# Swaps in a nanobody against an acylphosphatase

The target is an acylphosphatase from the Patescibacteria group: MKHLDILLSGRVQGVGLRYQAKETADKLGLYGCARNLNDGGVFIEAEGNKSSLNQFLEWLKSSPGISEIKESEISESKIKGYREFQIY

The starting nanobody, numbered sequentially along its chain, is: QVQLVESGGGLVQTGDSLRLSCAASGRSFSDHSVGWFRQAPGKERELVAAISDSGDITYYADFAKGRFTISRDNAKNMLYLRMSSLKPEDTAVYYCAAFDGGTWSTRASRADYWGQGTQVTVSS

Predicted starting complex, target first:
Amino acid sequence: MKHLDILLSGRVQGVGLRYQAKETADKLGLYGCARNLNDGGVFIEAEGNKSSLNQFLEWLKSSPGISEIKESEISESKIKGYREFQIY
Amino acid sequence: QVQLVESGGGLVQTGDSLRLSCAASGRSFSDHSVGWFRQAPGKERELVAAISDSGDITYYADFAKGRFTISRDNAKNMLYLRMSSLKPEDTAVYYCAAFDGGTWSTRASRADYWGQGTQVTVSS
Repeated sequence: MKHLDILLSGRVQGVGLRYQAKETADKLGLYGCARNLNDGGVFIEAEGNKSSLNQFLEWLKSSPGISEIKESEISESKIKGYREFQIY
Repeated sequence: QVQLVESGGGLVQTGDSLRLSCAASGRSFSDHSVGWFRQAPGKERELVAAISDSGDITYYADFAKGRFTISRDNAKNMLYLRMSSLKPEDTAVYYCAAFDGGTWSTRASRADYWGQGTQVTVSS
């Protein structure tokens, strides 16, 4: 089990990205959250096995839907114990 | 602080493979996310691939996916980039980079430590 913090910049708000992130996370068995940031970015926390997390990152890299992800910042951090993937 | 030295660059032909190495010294390599960036003439540095401090999470630029493989050996303080199916557009100076705090970014300006670079030239 691992926890990723993912910070996204670009055209990432108002494009359905957080909803699509939840759908993808649910399919991959990942828990966590996705939230809009005041600076126009999106912050995602995702918890799960490394295979599902790597697949989730590949999905994000495709700039899903009408999103355009210009920059990403990713780190591993401590498990928080999410039991579902929520949108805020 | 971390010191980084790249090696393995050279002149190769289209379709060839090449392995770049980055030797790290200084403070704990295993606490850093690391990656490879490249800079072609007249272009900005761009991320090629990154790997988390644990080695479990990897990221590849679109041009690298399926052709390049990043790996690390924390016991030897080494980072590697195996490049296959090389093309003339892969010609660039390749840099090893390290990120404090285990966070890596697609933006070169976020990297905390850099090597001096190794030239890769791919002829047609």

All structures and effects here come from comparing computed models, not from measurements.

## CDR2 and CDR3 charges and hydroxyls

Problem: Is Asp56Gln, in the binder's CDR2, likely to hurt the interaction with the target?

Solution: Yes, badly, by prediction. Asp56 forms salt bridges with target Lys2 and Lys50, plus a backbone hydrogen bond with target Asn54. With glutamine, no reliable binding arrangement emerges, suggesting that these lysines need a negative partner.

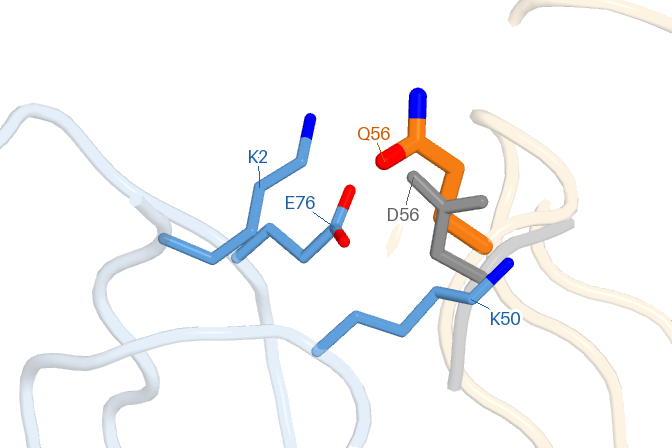
Asp56Gln near target Lys2, Lys50 and Glu76, with the old side chain gray, the new one orange and target residues blue. Each close-up shows one of several predicted models, with close polar atoms joined by dashes; only those that persist from model to model count as bonds in the text.

Problem: Does combining Ser33Ala in CDR1 with Asp53Thr in CDR2 raise, lower or preserve binding?

Solution: It raises predicted binding, and both swaps enter the best design so far. Asp53 sits near the like charge of target Glu76, whereas threonine hydrogen-bonds to it, and binder Ser54 adds a backbone hydrogen bond there. Position 33 makes no lasting contact either way. Relieved repulsion is a plausible cause, though neither swap is tried alone.

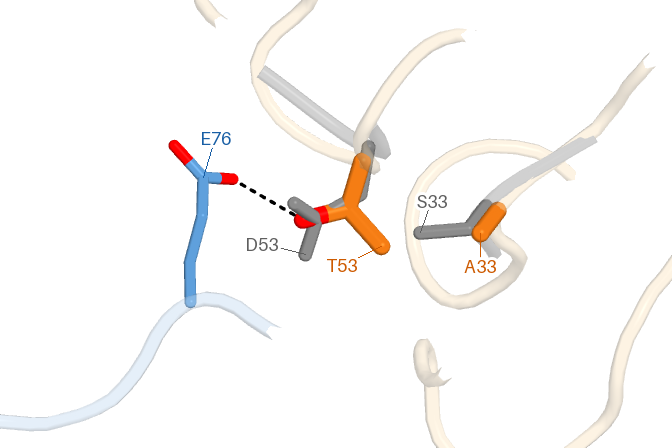
Asp53Thr and Ser33Ala, with target Glu76.

Problem: Would Arg110Glu in CDR3 be a step backward?

Solution: Yes, predicted binding worsens sharply. Arg110 forms salt bridges with target Glu71 and Glu73. Glutamate loses them and brings a negative charge near Glu73, probably turning attraction into repulsion.

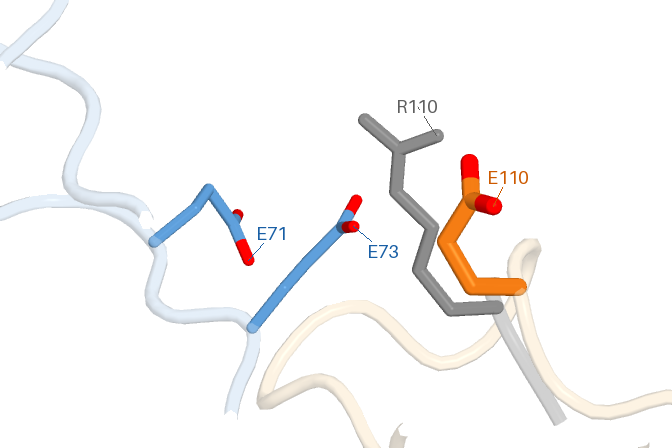
Arg110Glu beside target Glu71 and Glu73.

Problem: Would the CDR2 variant Ser52Thr bind less well than the best design so far?

Solution: No, it should bind about as well, and it is not kept. Threonine retains serine's hydroxyl, along with its hydrogen bond and packing against target Glu76. Binder residues 53, 54 and 57 give up some contact with that glutamate, at no evident net cost.

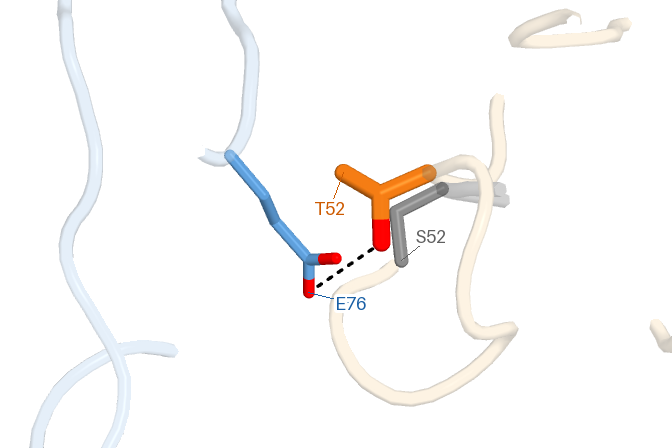
Ser52Thr beside target Glu76.

## The loops facing target Glu71 to Glu76

Problem: What do Gly102Glu and Thr106Gln in CDR3 do to predicted binding?

Solution: Decline. Thr106 pairs backbone to backbone with target Ser72; glutamine still hydrogen-bonds to that serine but loses the pairing. Position 102 only grazes the target, and glutamate there adds negative charge near an acidic strand. Either swap could be responsible.

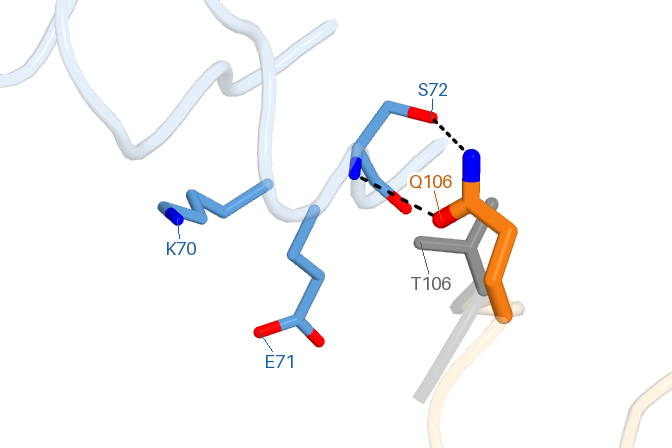
Thr106Gln with target Lys70, Glu71 and Ser72.

Problem: Are Ser52Arg in CDR2 and Ser105Lys in CDR3 likely to hurt the interaction?

Solution: Yes, severely, in the prediction. Ser52 hydrogen-bonds to target Glu76, and Ser105 to target Glu71 and the backbone of Ser72. The variant has no dependable modelled placement. Positive charges might seem to suit these glutamates, but one or both long side chains may not fit.

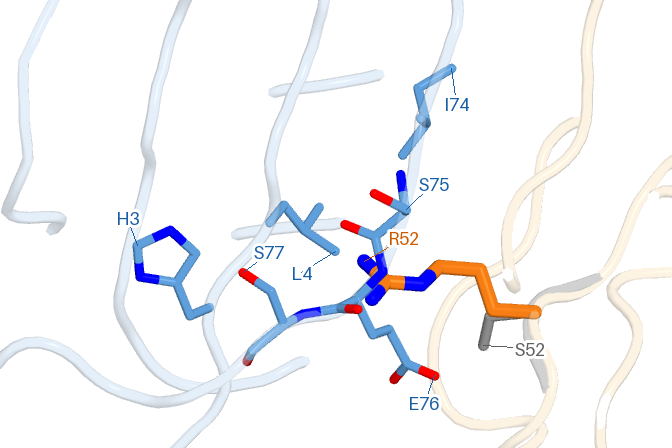
Ser52Arg laid onto the earlier design's pose, near target Leu4, Ile74, Ser75 and Glu76.

Problem: Do the CDR2 swaps Ser54Val and Ile57Lys raise, lower or preserve binding?

Solution: They lower predicted binding greatly, leaving no credible complex. Ser54 hydrogen-bonds to target Glu76, while Ile57 rests against target Leu4, Lys50, Leu53 and Glu76. Valine lacks the hydroxyl, and lysine puts a charge into a partly greasy site; either or both could matter.

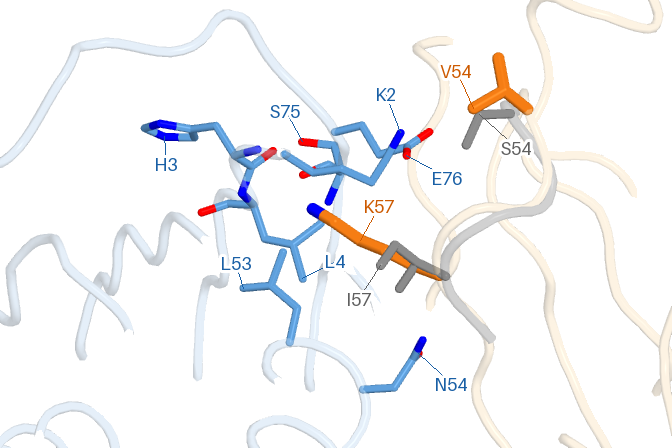
Ile57Lys and Ser54Val laid onto the earlier design's pose, near target Lys2, Leu4, Leu53 and Glu76.

Problem: Would Ser105Gln in CDR3 set the binder back?

Solution: Yes, modelled binding worsens. Serine hydrogen-bonds to target Glu71 and the Ser72 backbone, whereas glutamine lies against target Glu73 and bonds to it instead. A short side chain seems to suit this spot better.

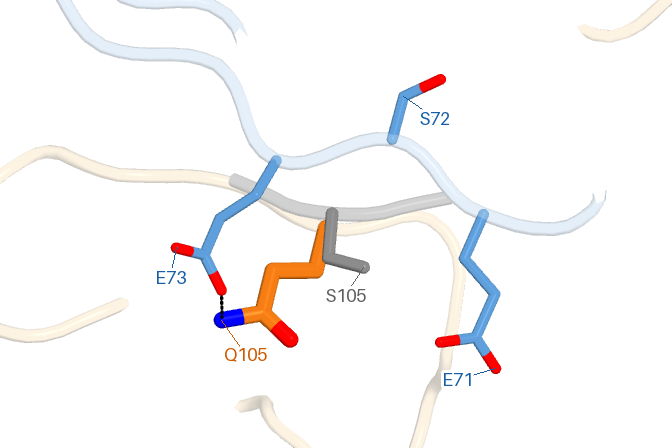
Ser105Gln with target Glu71, Ser72 and Glu73.

Problem: Would the CDR2 variant Tyr59Arg bind less well than the best design so far?

Solution: Yes, it is expected to bind far less well. Both side chains lie against target Lys61, so the contacts alone do not explain the drop. Replacing an aromatic ring with a positive charge beside a lysine is a likely cause.

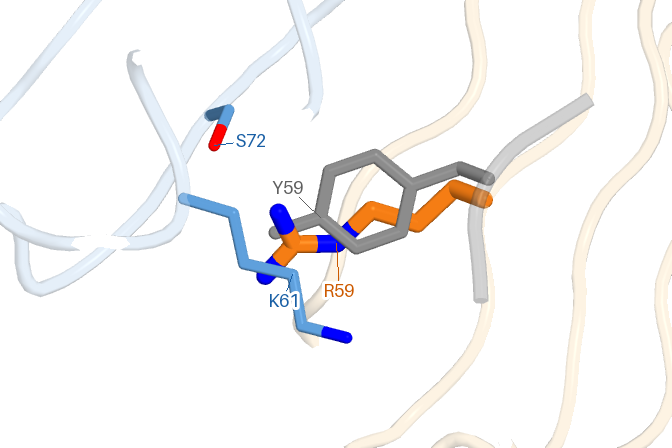
Tyr59Arg with target Lys61 and Ser72.

Problem: What verdict describes the predicted effect of Trp104Ile in CDR3?

Solution: Improvement, and the swap joins the best design so far. Like tryptophan, isoleucine pairs its backbone with target Ile74 and nestles against that residue. Binder Tyr59 now reaches Ile74 too, although binder Ile57 loses target Leu53 and binder Ser105 shifts from Glu71 toward Glu73. The smaller hydrophobic side chain may leave room for a snugger fit.

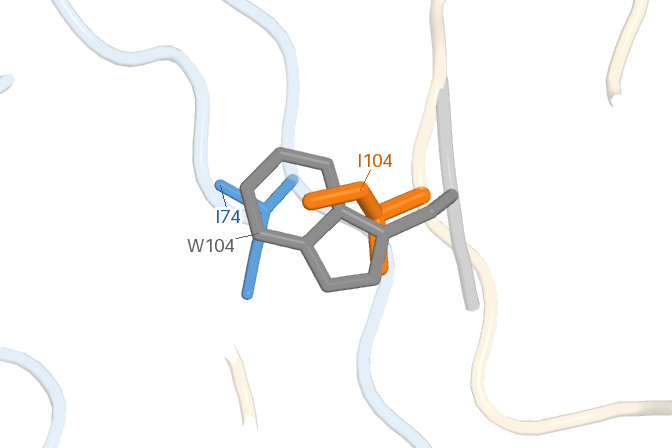
Trp104Ile beside target Ile74.

Problem: Are His32Arg in CDR1 and Ser54Asp in CDR2 likely to weaken the interaction?

Solution: No, they should help, and both are carried forward. Position 54 trades a hydrogen bond with target Glu76 for a salt bridge with target Lys2, despite Glu76's like charge nearby. Binder Thr53 also lets go of Glu76, while binder Thr103 and Ser105 gain hydrogen bonds to target Ser75 and Glu73. Position 32 has no stable contact before or after. The salt bridge may explain the gain, but the pair's effects cannot be separated.

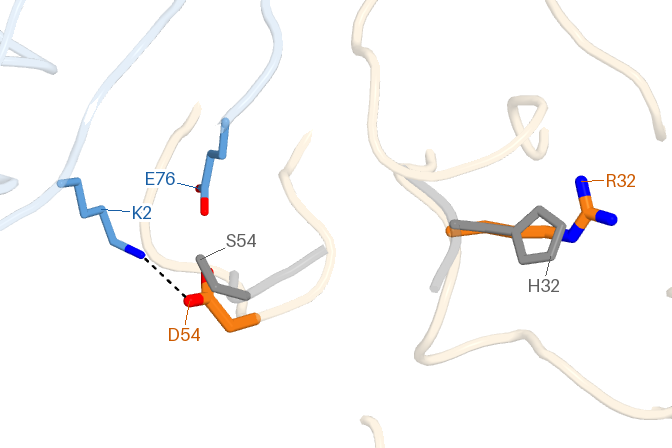
Ser54Asp and His32Arg, with target Lys2 and Glu76.

## CDR1 and the ends of CDR3

Problem: Does Ser28Gly in CDR1 raise, lower or preserve binding?

Solution: It preserves predicted binding and is not adopted. Neither serine nor glycine engages the target consistently, so the side chain appears dispensable.

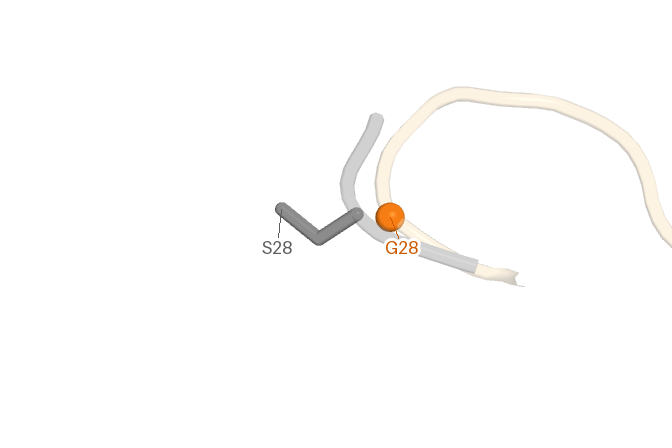
Ser28Gly, with no target residue close enough to draw.

Problem: Would Ser28Gly together with Phe99Tyr in CDR3 be a step backward?

Solution: No, the prediction is more like standing still, and the pair is left behind. Neither position holds a target contact, so tyrosine's added hydroxyl gains no partner there. Binder Ile57 regains target Leu53 without evident benefit.

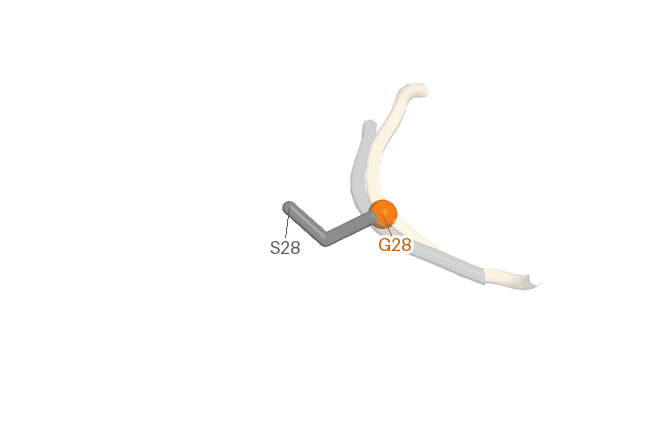
Ser28Gly, with no target residue in drawing range.

Problem: Would a variant with Phe99Tyr and Ala111Val, both in CDR3, bind less well than the best design so far?

Solution: No, it should bind about as well, and neither swap is retained. Both positions lack steady target contacts before and after. Binder Ile57 picks up target Leu53, while binder Ile104 loses its packing against Ile74 and Ser105 its hydrogen bond to Glu73, with little net effect.

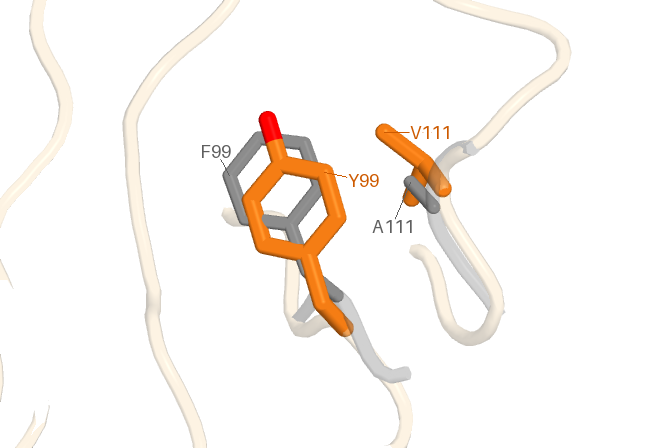
Phe99Tyr and Ala111Val, with no target residue near enough to show.

Problem: What predicted change in binding follows from Ser28Gly and Asp31Glu in CDR1?

Solution: None, and the best design so far stays as it is. Glutamate keeps aspartate's charge, and neither position settles against the target in either design.

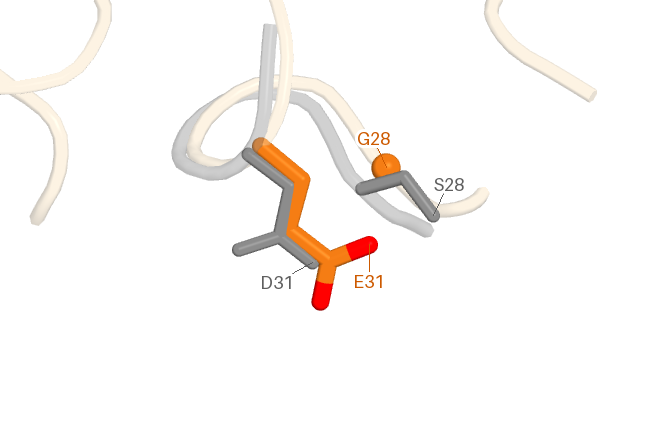
Ser28Gly and Asp31Glu, with no target residue close enough to appear.

## Backbone contacts and their neighbors

Problem: Are Thr58Glu in CDR2 and Ile104Lys in CDR3 likely to hurt the interaction?

Solution: Yes, the predicted harm is large, and no convincing complex forms. Thr58 makes a backbone hydrogen bond with target Asn54, and Ile104 pairs with and leans on target Ile74. Lysine probably suits that hydrophobic contact poorly, though the glutamate may share the blame.

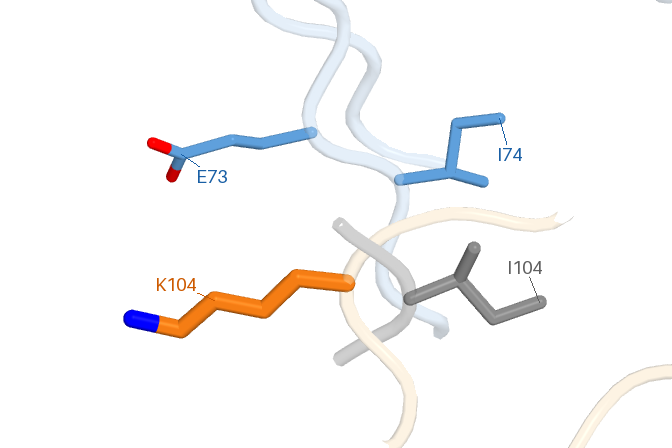
Ile104Lys with target Glu73 and Ile74.

Problem: Does Asp112Gly in CDR3 raise, lower or preserve binding?

Solution: It is predicted to preserve binding and is not taken forward. Neither residue maintains contact with the target. Extra packing elsewhere, including binder Thr103 against target Ser75, makes no clear difference.

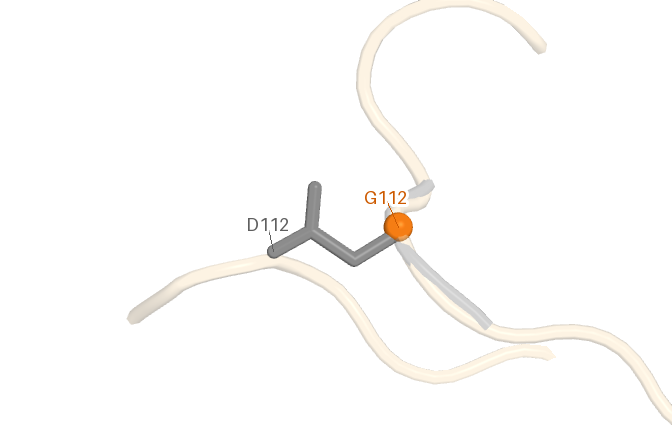
Asp112Gly, with no target residue near enough to draw.

Problem: Would Thr58Ser in CDR2 with Ser105Gln in CDR3 be a step backward?

Solution: Yes, computed binding worsens. Ser58 keeps the backbone hydrogen bond with target Asn54. Gln105 still touches target Glu73 but loses serine's hydrogen bond to it, and binder Thr103 loses its bond to target Ser75. Since Ser105Gln alone also hurts an earlier design, it is the likelier cause.

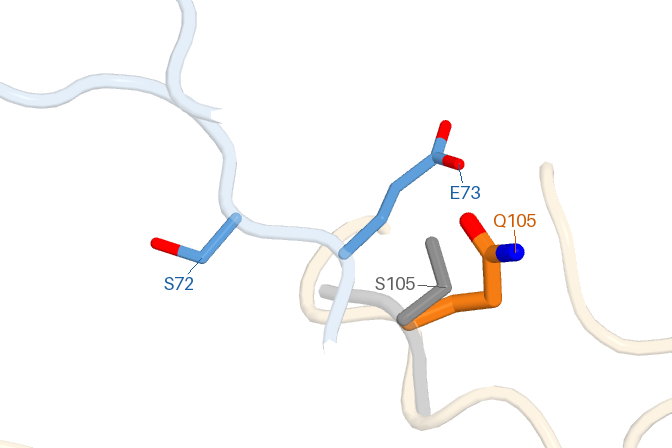
Ser105Gln with target Ser72 and Glu73.

Problem: Would a variant with Ser52Ile in CDR2 and Arg107Ile in CDR3 bind less well than the best design so far?

Solution: Yes, far less well, by prediction. Position 52 only skims the target with either residue. Ile107 lies against target Glu71 as arginine does, but offers no complementary charge. Binder Thr103 and Ser105 lose hydrogen bonds, and Ile104 loses its packing against target Ile74. Greasy side chains beside glutamates may be the trouble, though neither swap is isolated.

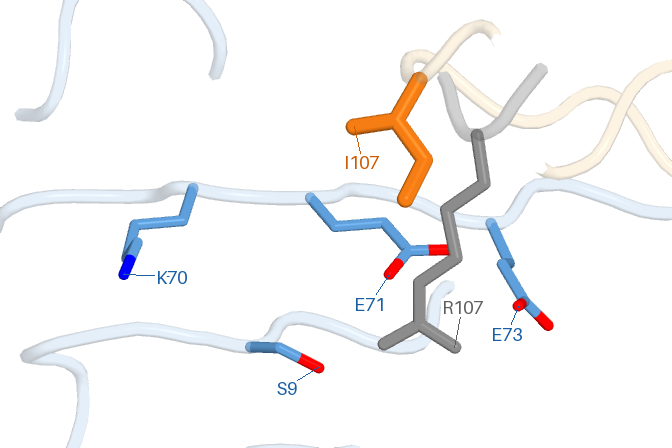
Arg107Ile with target Ser9, Lys70, Glu71 and Glu73.

## What this target wants

The best design overall carries His32Arg, Ser33Ala, Asp53Thr, Ser54Asp and Trp104Ile. It has a confidently modelled interface and is predicted to bind far better than the start.

Its sequence is: QVQLVESGGGLVQTGDSLRLSCAASGRSFSDRAVGWFRQAPGKERELVAAISTDGDITYYADFAKGRFTISRDNAKNMLYLRMSSLKPEDTAVYYCAAFDGGTISTRASRADYWGQGTQVTVSS

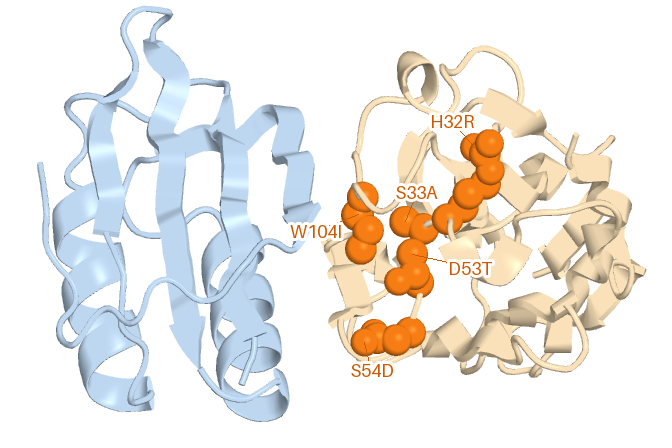
The final complex, with the target pale blue, the binder pale orange and side chains that differ from the start as orange spheres.

In the binder's CDR2, the predictions favor aspartate at 56, facing target Lys2 and Lys50, and probably at 54, facing Lys2. Positions 52 and 53, near target Glu76, appear suited to small hydroxyl side chains. The best design keeps hydrophobic Ile57 against target Leu4, a backbone bond from Thr58 to target Asn54, and aromatic Tyr59 against target Lys61, Ser72 and Ile74.

In CDR3, they favor backbone pairing of binder 104 and 106 with target Ile74 and Ser72, with isoleucine preferred over tryptophan at 104. Short polar residues at 103, 105 and 106 supply hydrogen bonds, while Arg107 and Arg110 meet target Glu71 and Glu73. The swaps tried at binder positions 28, 31, 99, 111 and 112 make little predicted difference.

The predictions argue against neutralizing Asp56, reversing the charge at 110, putting arginine at 59 or lengthening Ser105. On the weaker evidence of paired swaps, they also disfavor lysine at 57 or 104, bulk at 52 and loss of the charge at 107.